# Shaping a nanobody against archaeal TusA

A cysteine, held in a short loop just ahead of a helix, marks the site considered here on TusA, a sulfurtransferase from Archaea. The binder is a nanobody (VHH), numbered sequentially along its chain and not by an antibody scheme.

Target sequence: MEKLDVRGKVCPLPLFYAKRKISEMEPGEELEVITDDQTAKETIPKWSKIHDQEVVSIEDEDDFIRIRIRKRK

Starting nanobody: QVQLVESGGGSVQAGGSLRLSCAASGVTGTIRIMGWFRQAPGKQREFVAAIFIEDGDTYYADSVKGRFTITRDNAKNTMYLQMDSLKPEDTAVYYCNALIEIRPDEFRLYWGQGTQVTVSS

This is the structural model for those sequences.
């Protein structure tokens, strides 16, 4: 599983990093994104769905948000 | 040194159109993303639209999809937001921003000072 910690970054930086990381991955691999930006909670999953990736989960923690995305073929 | 300047704001009637511009100057790195945000009185700033420079990919907030179009002119380092079918709820100060890679894997986020858009009933 690939990991991307973008806490302390604000939109559009979390989305930029997530998009770049996903482009480097192989189909079937998962990306875990850790962010504290509420905008990224919406934009990263929506962007991923638009580009036919799977949003596995979105989990709110006390101080951050964990987003898991699986790259499709 | 890097400056982003918005222009094209103004007042229009509901259903009207406006075209915003965001010109970047003083750029010594590579612009990776340009985008638009807006802030209405008493509300938090919200995302409107973004364009990824390398591949031209665009992304829109649900509230503006189908009505707003983001484009850019690479020769001028200028981004545009065409706003059609404007509604009173689109009234806000509109900010552009740019994510610039100033060195490999080193990024800076720059903001403009904003331009007012007012949509009357």
């Amino acid at each position: 599983m690939e990991k991307l910690d973008v806490r302390g970054k604000v939109c559009p930086l979390p989305l930029f990093y997530a998009k770049r990381k996903i482009s480097e991955m192989e189909p079937g691999e998962e990306l875990e994104v850790i962010t504290d930006d509420q905008t990224a909670k919406e934009t990263i999953p929506k962007w991923s769905k638009i580009h036919d990736q799977e949003v596995v989960s979105i989990e709110d923690e006390d101080d951050f948000i964990r987003i898991r995305i699986r790259k499709r073929k | 040194q890097v400056q982003l300047v918005e222009s094209g704001g103004g007042s229009v009637q509901a259903g009207g159109s406006l075209r915003l511009s965001c010109a970047a100057s003083g750029v010594t790195g590579t612009i990776r993303i340009m985008g638009w945000f807006r802030q209405a009185p008493g509300k938090q700033r919200e995302f409107v639209a973004a364009i990824f420079i390398e591949d031209g990919d665009t992304y829109y907030a649900d509230s503006v999809k189908g009505r707003f179009t983001i484009t850019r002119d690479n020769a001028k380092n200028t981004m545009y937001l065409q706003m059609d079918s404007l509604k009173p709820e689109d009234t806000a100060v509109y900010y552009c921003n740019a994510l610039i890679e100033i060195r490999p894997d080193e990024f800076r986020l720059y903001w403009g000072q904003g331009t007012q858009v007012t949509v009357s009933s």

All structures and changes in binding here come from computation, with nothing measured.

The target's loop carries V10, C11 and P12. The helix after it presents the nonpolar L13, L15 and F16, the aromatic Y17, and the basic K19 and R20. A second helix contributes T43, K46, W47, I50 and H51. Each variant is built on the current lead, the best design up to that point, and compared with it. We begin with the starting nanobody in that role.

## The surface around target F16

With F52L in the binder's CDR2, predicted affinity about matches that of the current lead, and the mutation is not kept. The phenylalanine lies against target L15, F16 and K19, whereas leucine reaches only K19. The pose shifts: binder Y59 picks up L15 and binder F37 meets target V10, while binder D57 and D62 lose their salt bridges. The gains may offset the losses.

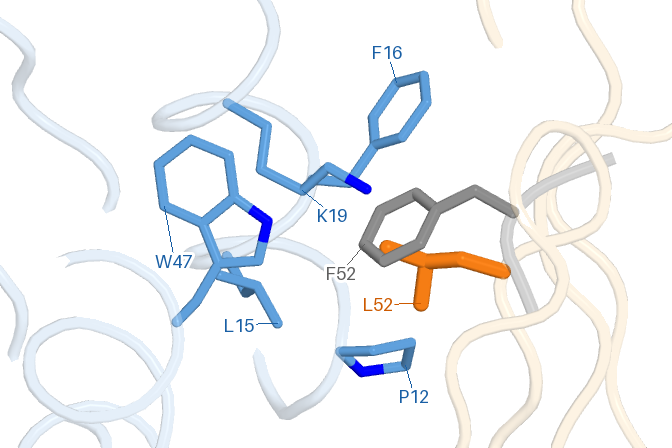
Binder F52L near target L15, F16 and K19, with the old side chain in gray, the new one in orange and target residues in blue. The close-ups each come from a single predicted structure, whose polar contacts are dashed; some don't hold up in repeat predictions, and the text doesn't count them.

F52V together with L99W leaves the nanobody a weaker binder in the prediction, so both are dropped. Binder F52 and L99, the latter in CDR3, both touch target F16 in the current lead, but the variant cannot be placed reliably. Valine may be too short or tryptophan too bulky, and the pairing prevents us from telling which matters.

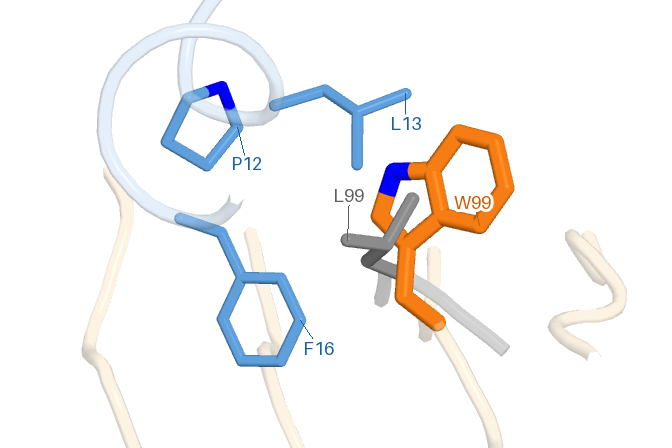
Binder L99W with target P12, L13 and F16.

The computed consequence of Y59K with F107L is weakened binding, and neither is retained. Binder Y59 rests on target T43, K46 and I50, and binder F107 covers target L13, F16 and Y17. No dependable pose emerges for the variant. Both aromatic rings disappear and a positive charge is introduced where Y59 meets K46, so either mutation could be responsible.

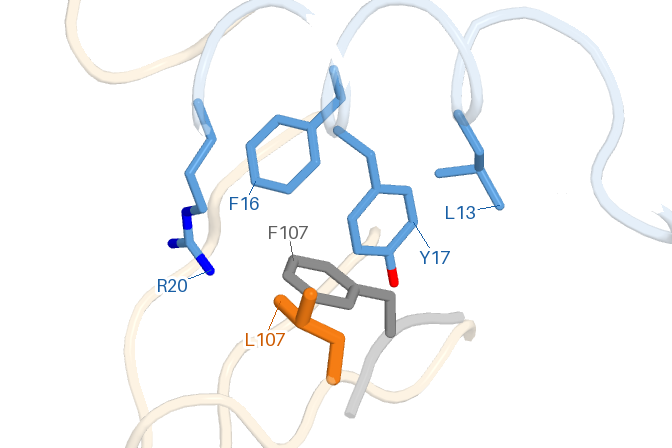
Binder F107L with target L13, F16, Y17 and R20.

L109I in CDR3 is predicted to make the binder neither tighter nor looser, and leucine stays. Leucine sits against target P12, while isoleucine only grazes the stretch from V10 to L13. This position seems indifferent to the difference in branching.

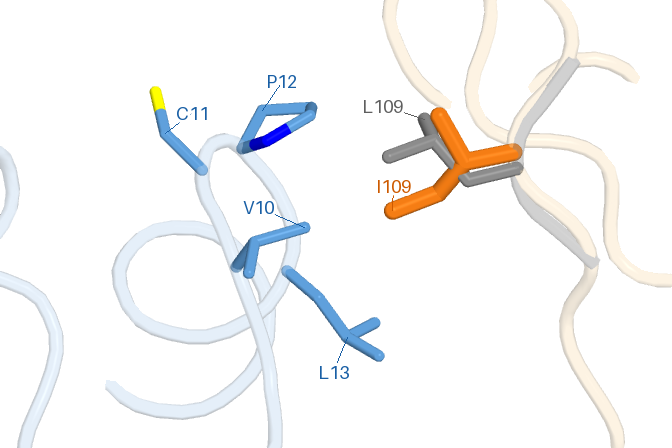
Binder L109I beside target V10, C11, P12 and L13.

Checked computationally, R32L in CDR1 looks like a downgrade and is set aside. The binder's arginine lies against target F16, and with leucine the pose becomes uncertain. Arginine offers a long chain and a flat, charged tip that can associate with an aromatic ring. A shorter, purely greasy side chain is apparently no substitute.

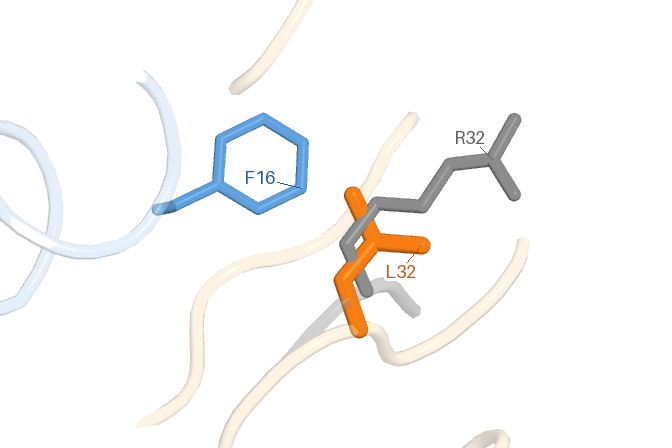
Binder R32L with target F16.

## The basic residues and the cysteine loop

D55E in CDR2 leaves predicted binding essentially unchanged, so aspartate remains. Either acid forms a salt bridge with target K19. With glutamate, however, binder D57 loses its own bridge to K19 and its hydrogen bond to target W47, and binder Y59 leaves target K46. The longer acid rearranges its surroundings for no apparent benefit.

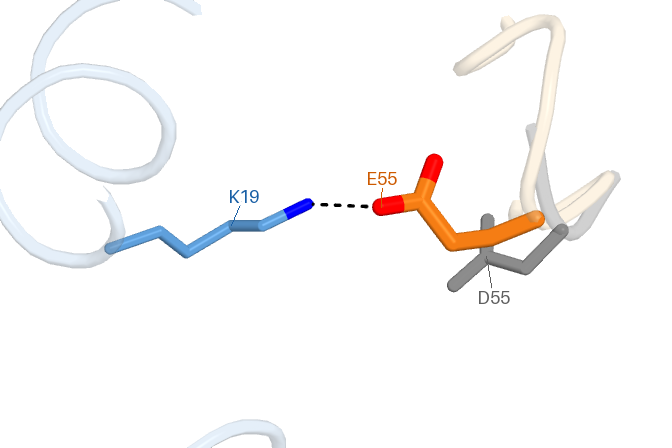
Binder D55E with target K19, the old binder laid onto the new pose.

For the CDR3 variant N97S, computed affinity is level with the current lead, and asparagine is kept. It only brushes target C11 and P12, and serine makes no lasting contact. There seems to be little to lose here in this design.

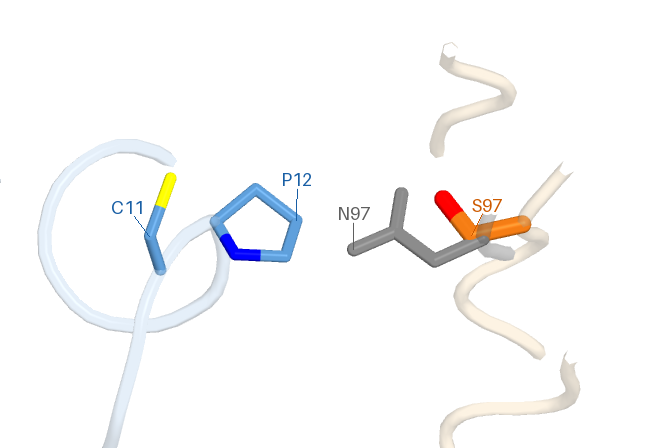
Binder N97S near target C11 and P12.

I33V with D105E yields a stronger predicted binder, which becomes the current lead. In CDR1, valine touches target P12 and F16 just as isoleucine does. In CDR3, glutamate maintains the salt bridge that aspartate makes with target R20. A trimmer nonpolar group or a longer acid might fit more comfortably, but the partners are unchanged and neither mutation can be credited alone.

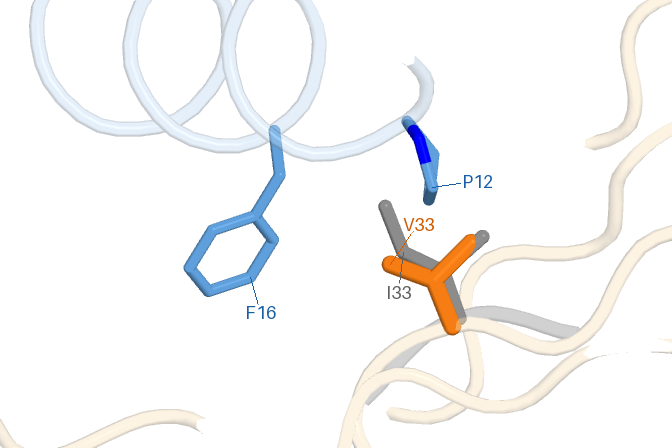
Binder I33V with target P12 and F16.

## CDR2 and the helix bearing target W47

The modelled effect of D57I is weakened binding, and the mutation is discarded. The binder's aspartate forms a salt bridge with target K19 and hydrogen bonds with target W47 and H51. Isoleucine can do neither and merely skims target I50 and H51. Binder D62 also loses its bridge to target K46. Although W47 and H51 are aromatic, their ring nitrogens appear to call for a polar partner.

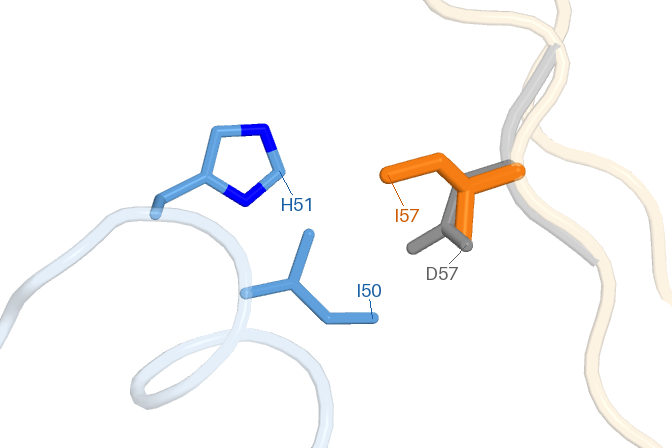
Binder D57I with target I50 and H51, the old binder laid onto the new pose.

Y59D is expected to make the binder far looser than the current lead, and tyrosine stays. In the current lead its ring spreads across target T43, K46, W47 and I50, while the aspartate variant has no trustworthy pose. An acid near K46 might seem attractive, but it gives up a broad packing surface and could be repelled by target E42. The ring probably matters more than any charge pairing on offer.

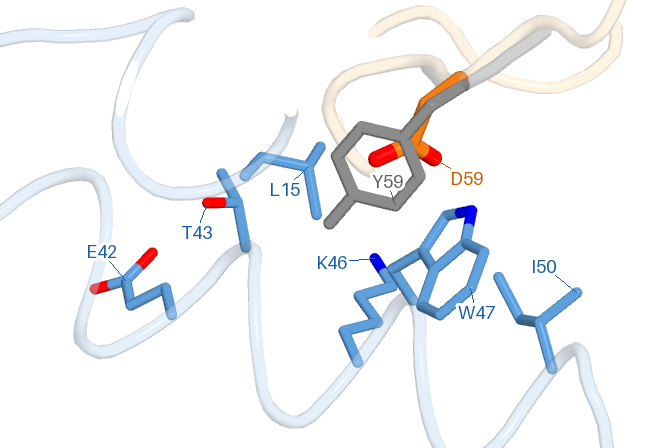
Binder Y59D with target E42, T43, K46, W47 and I50, the variant laid onto the earlier design's pose.

In the calculation, D57E looks like an upgrade, and this variant takes over as the current lead. Glutamate keeps the salt bridge to target K19 and the hydrogen bonds to target W47 and H51. Its extra methylene may let it reach them with less strain, though the contacts alone do not show why it does better. Taken with D57I, this suggests that the position needs a carboxylate and prefers the longer one.

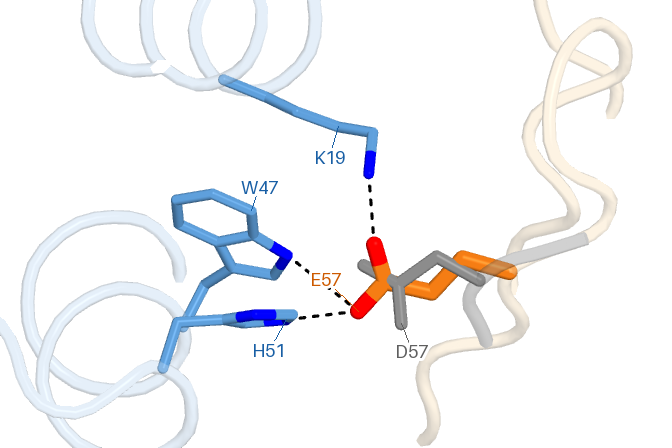
Binder D57E with target K19, W47 and H51.

## Target F16 and its charged flank

R32Q lowers predicted binding and is not carried forward. Glutamine still touches target F16, but elsewhere binder E57 loses its hydrogen bond to target W47, binder Y59 leaves target I50, and binder D62 parts from target K46. Since leucine also falls short here, contact with F16 seems to be only part of the story. Arginine's length or charge may help settle the whole pose.

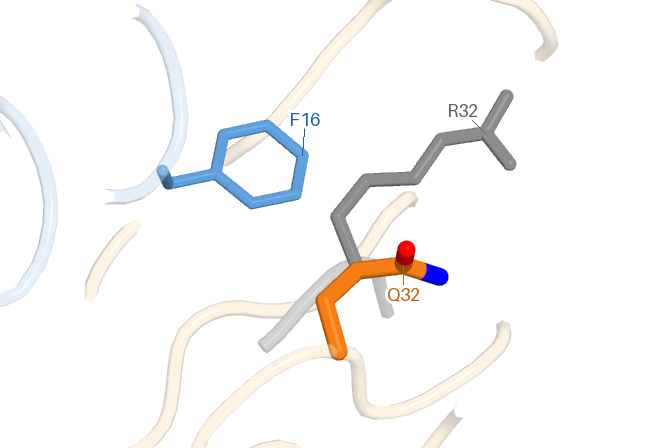
Binder R32Q with target F16.

With E105A, computed affinity drops below that of the current lead, so glutamate is retained. Alanine cannot form the salt bridge to target R20 and finds no steady partner. Binder F107 now touches R20, but that packing apparently does not replace the charge pair. Binder Y59 also loses target I50.

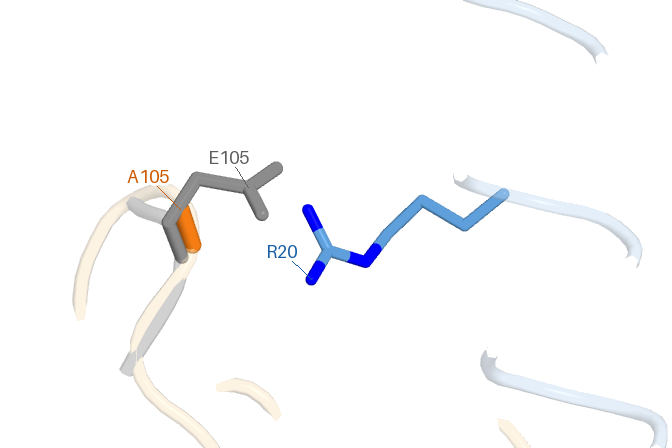
Binder E105A with target R20, the old binder laid onto the new pose.

V33Y gives a weaker binder in the model and is rejected. Valine contacts both target P12 and F16, whereas tyrosine keeps only P12. Isoleucine also reaches both, so this spot seems suited to a compact, branched side chain. A larger residue does not necessarily cover more of the target.

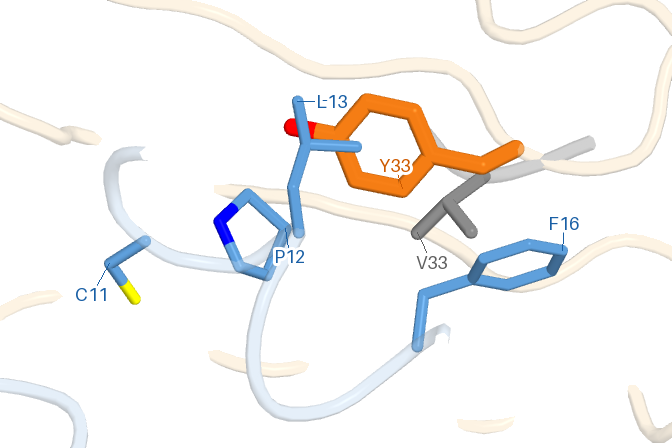
Binder V33Y with target C11, P12, L13 and F16.

The predicted consequence of D55G is greatly weakened binding, and aspartate stays. Glycine removes the salt bridge to target K19. In addition, binder E57 loses its hydrogen bond to target W47, binder Y59 loses target I50, and binder K65 comes close to the like-charged target K46. Because glutamate is tolerated here, the missing charge is a likely cause, though glycine may also make the loop more flexible.

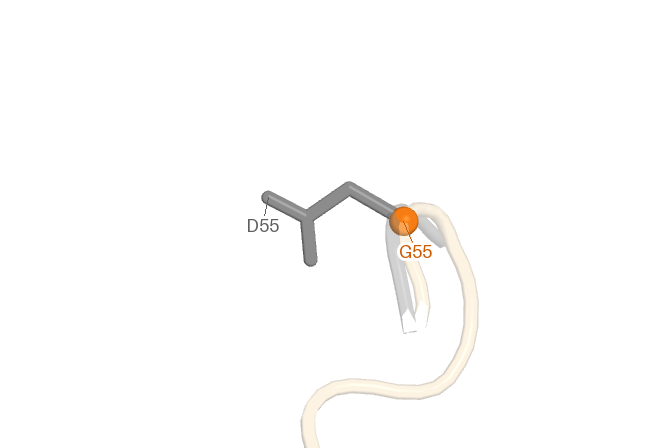
Binder D55G, the old binder laid onto the new pose, with no target residue close enough to be drawn.

## Target P12, L13 and the neighboring helix

L99A is predicted to make the binder tighter, and the variant becomes the current lead. Leucine touches target L13 and F16, while alanine keeps only L13. Meanwhile binder F107 regains the contact with L13 that it has in the starting design. Removing bulk may give that ring room to settle. This would fit the poorer prediction for the variant containing L99W, although that one also alters F52.

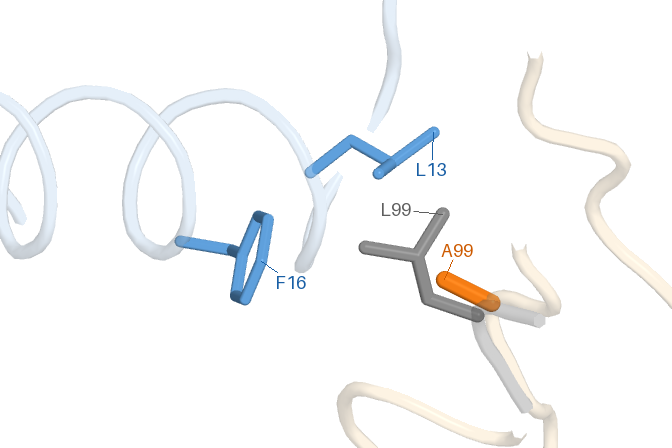
Binder L99A with target L13 and F16.

On computation, A50V in CDR2 looks like an improvement and is adopted into the current lead. The binder's alanine has no consistent contact with the target, whereas valine reaches the ring of target P12. The added methyl groups probably fill a small gap with nonpolar surface.

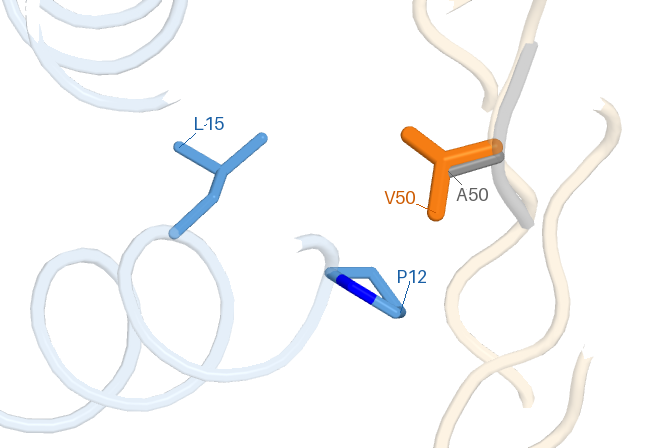
Binder A50V with target P12 and L15.

F52M with Y59E sharply weakens predicted binding, and neither is kept. Methionine preserves the contacts of binder F52 with target L15, F16 and K19. Glutamate at binder position 59 touches target T43 and K46, but gives up the tyrosine's contacts with W47 and I50. The similar result for Y59D casts suspicion on Y59E, though a contribution from F52M cannot be excluded.

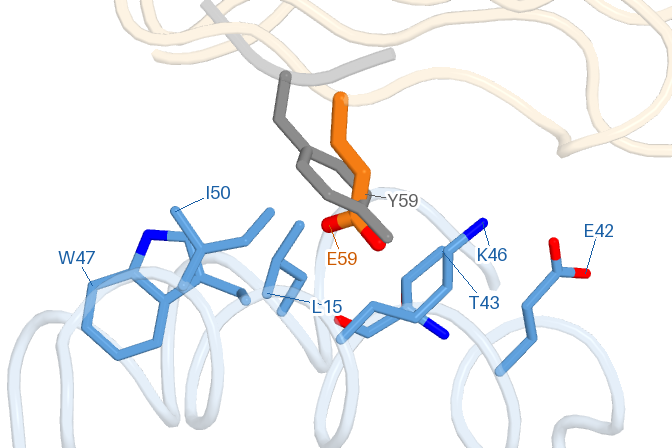
Binder Y59E with target E42, T43, K46, W47 and I50.

## The interface as a whole

The best design carries I33V, A50V, D57E, L99A and D105E. It is predicted to bind far better than the starting nanobody, and its interface is modelled with confidence.

Final nanobody: QVQLVESGGGSVQAGGSLRLSCAASGVTGTIRVMGWFRQAPGKQREFVAVIFIEDGETYYADSVKGRFTITRDNAKNTMYLQMDSLKPEDTAVYYCNAAIEIRPEEFRLYWGQGTQVTVSS

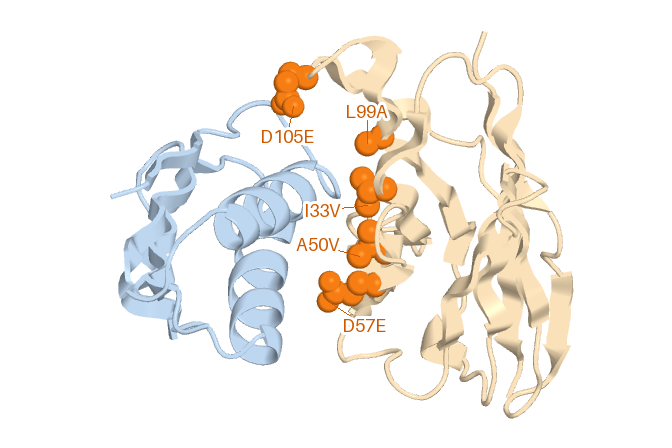
The whole final complex, with the target in pale blue, the binder in pale orange and the side chains that differ from the start as orange spheres.

In this model, the binder's framework also takes part: F37 and F47 meet target C11, and D62 pairs with target K46 despite lying near the like-charged E42. Binder N97 forms a hydrogen bond to the backbone of C11.

At the nonpolar center, formed by target P12, L13 and F16, the predictions favor carefully sized side chains. Valine suits binder positions 33 and 50, and alanine at 99 appears to leave room for the ring of F107. Binder F52 covers target L15, F16 and K19, though leucine there does about as well. Arginine is preferred at binder position 32, against F16, while positions 97 and 109 tolerate the modest substitutions tried.

Around that center, the predictions favor acids facing the target's basic residues: aspartate or glutamate at binder position 55 for K19, glutamate at 57 for K19, W47 and H51, and an acid at 105 for R20. Across target T43, W47 and I50, they favor the tyrosine ring at binder position 59. The changes to avoid are removing any of those acids, replacing Y59 with a charged residue, trading R32 for leucine or glutamine, and putting a large ring at position 33 or, less certainly, at 99.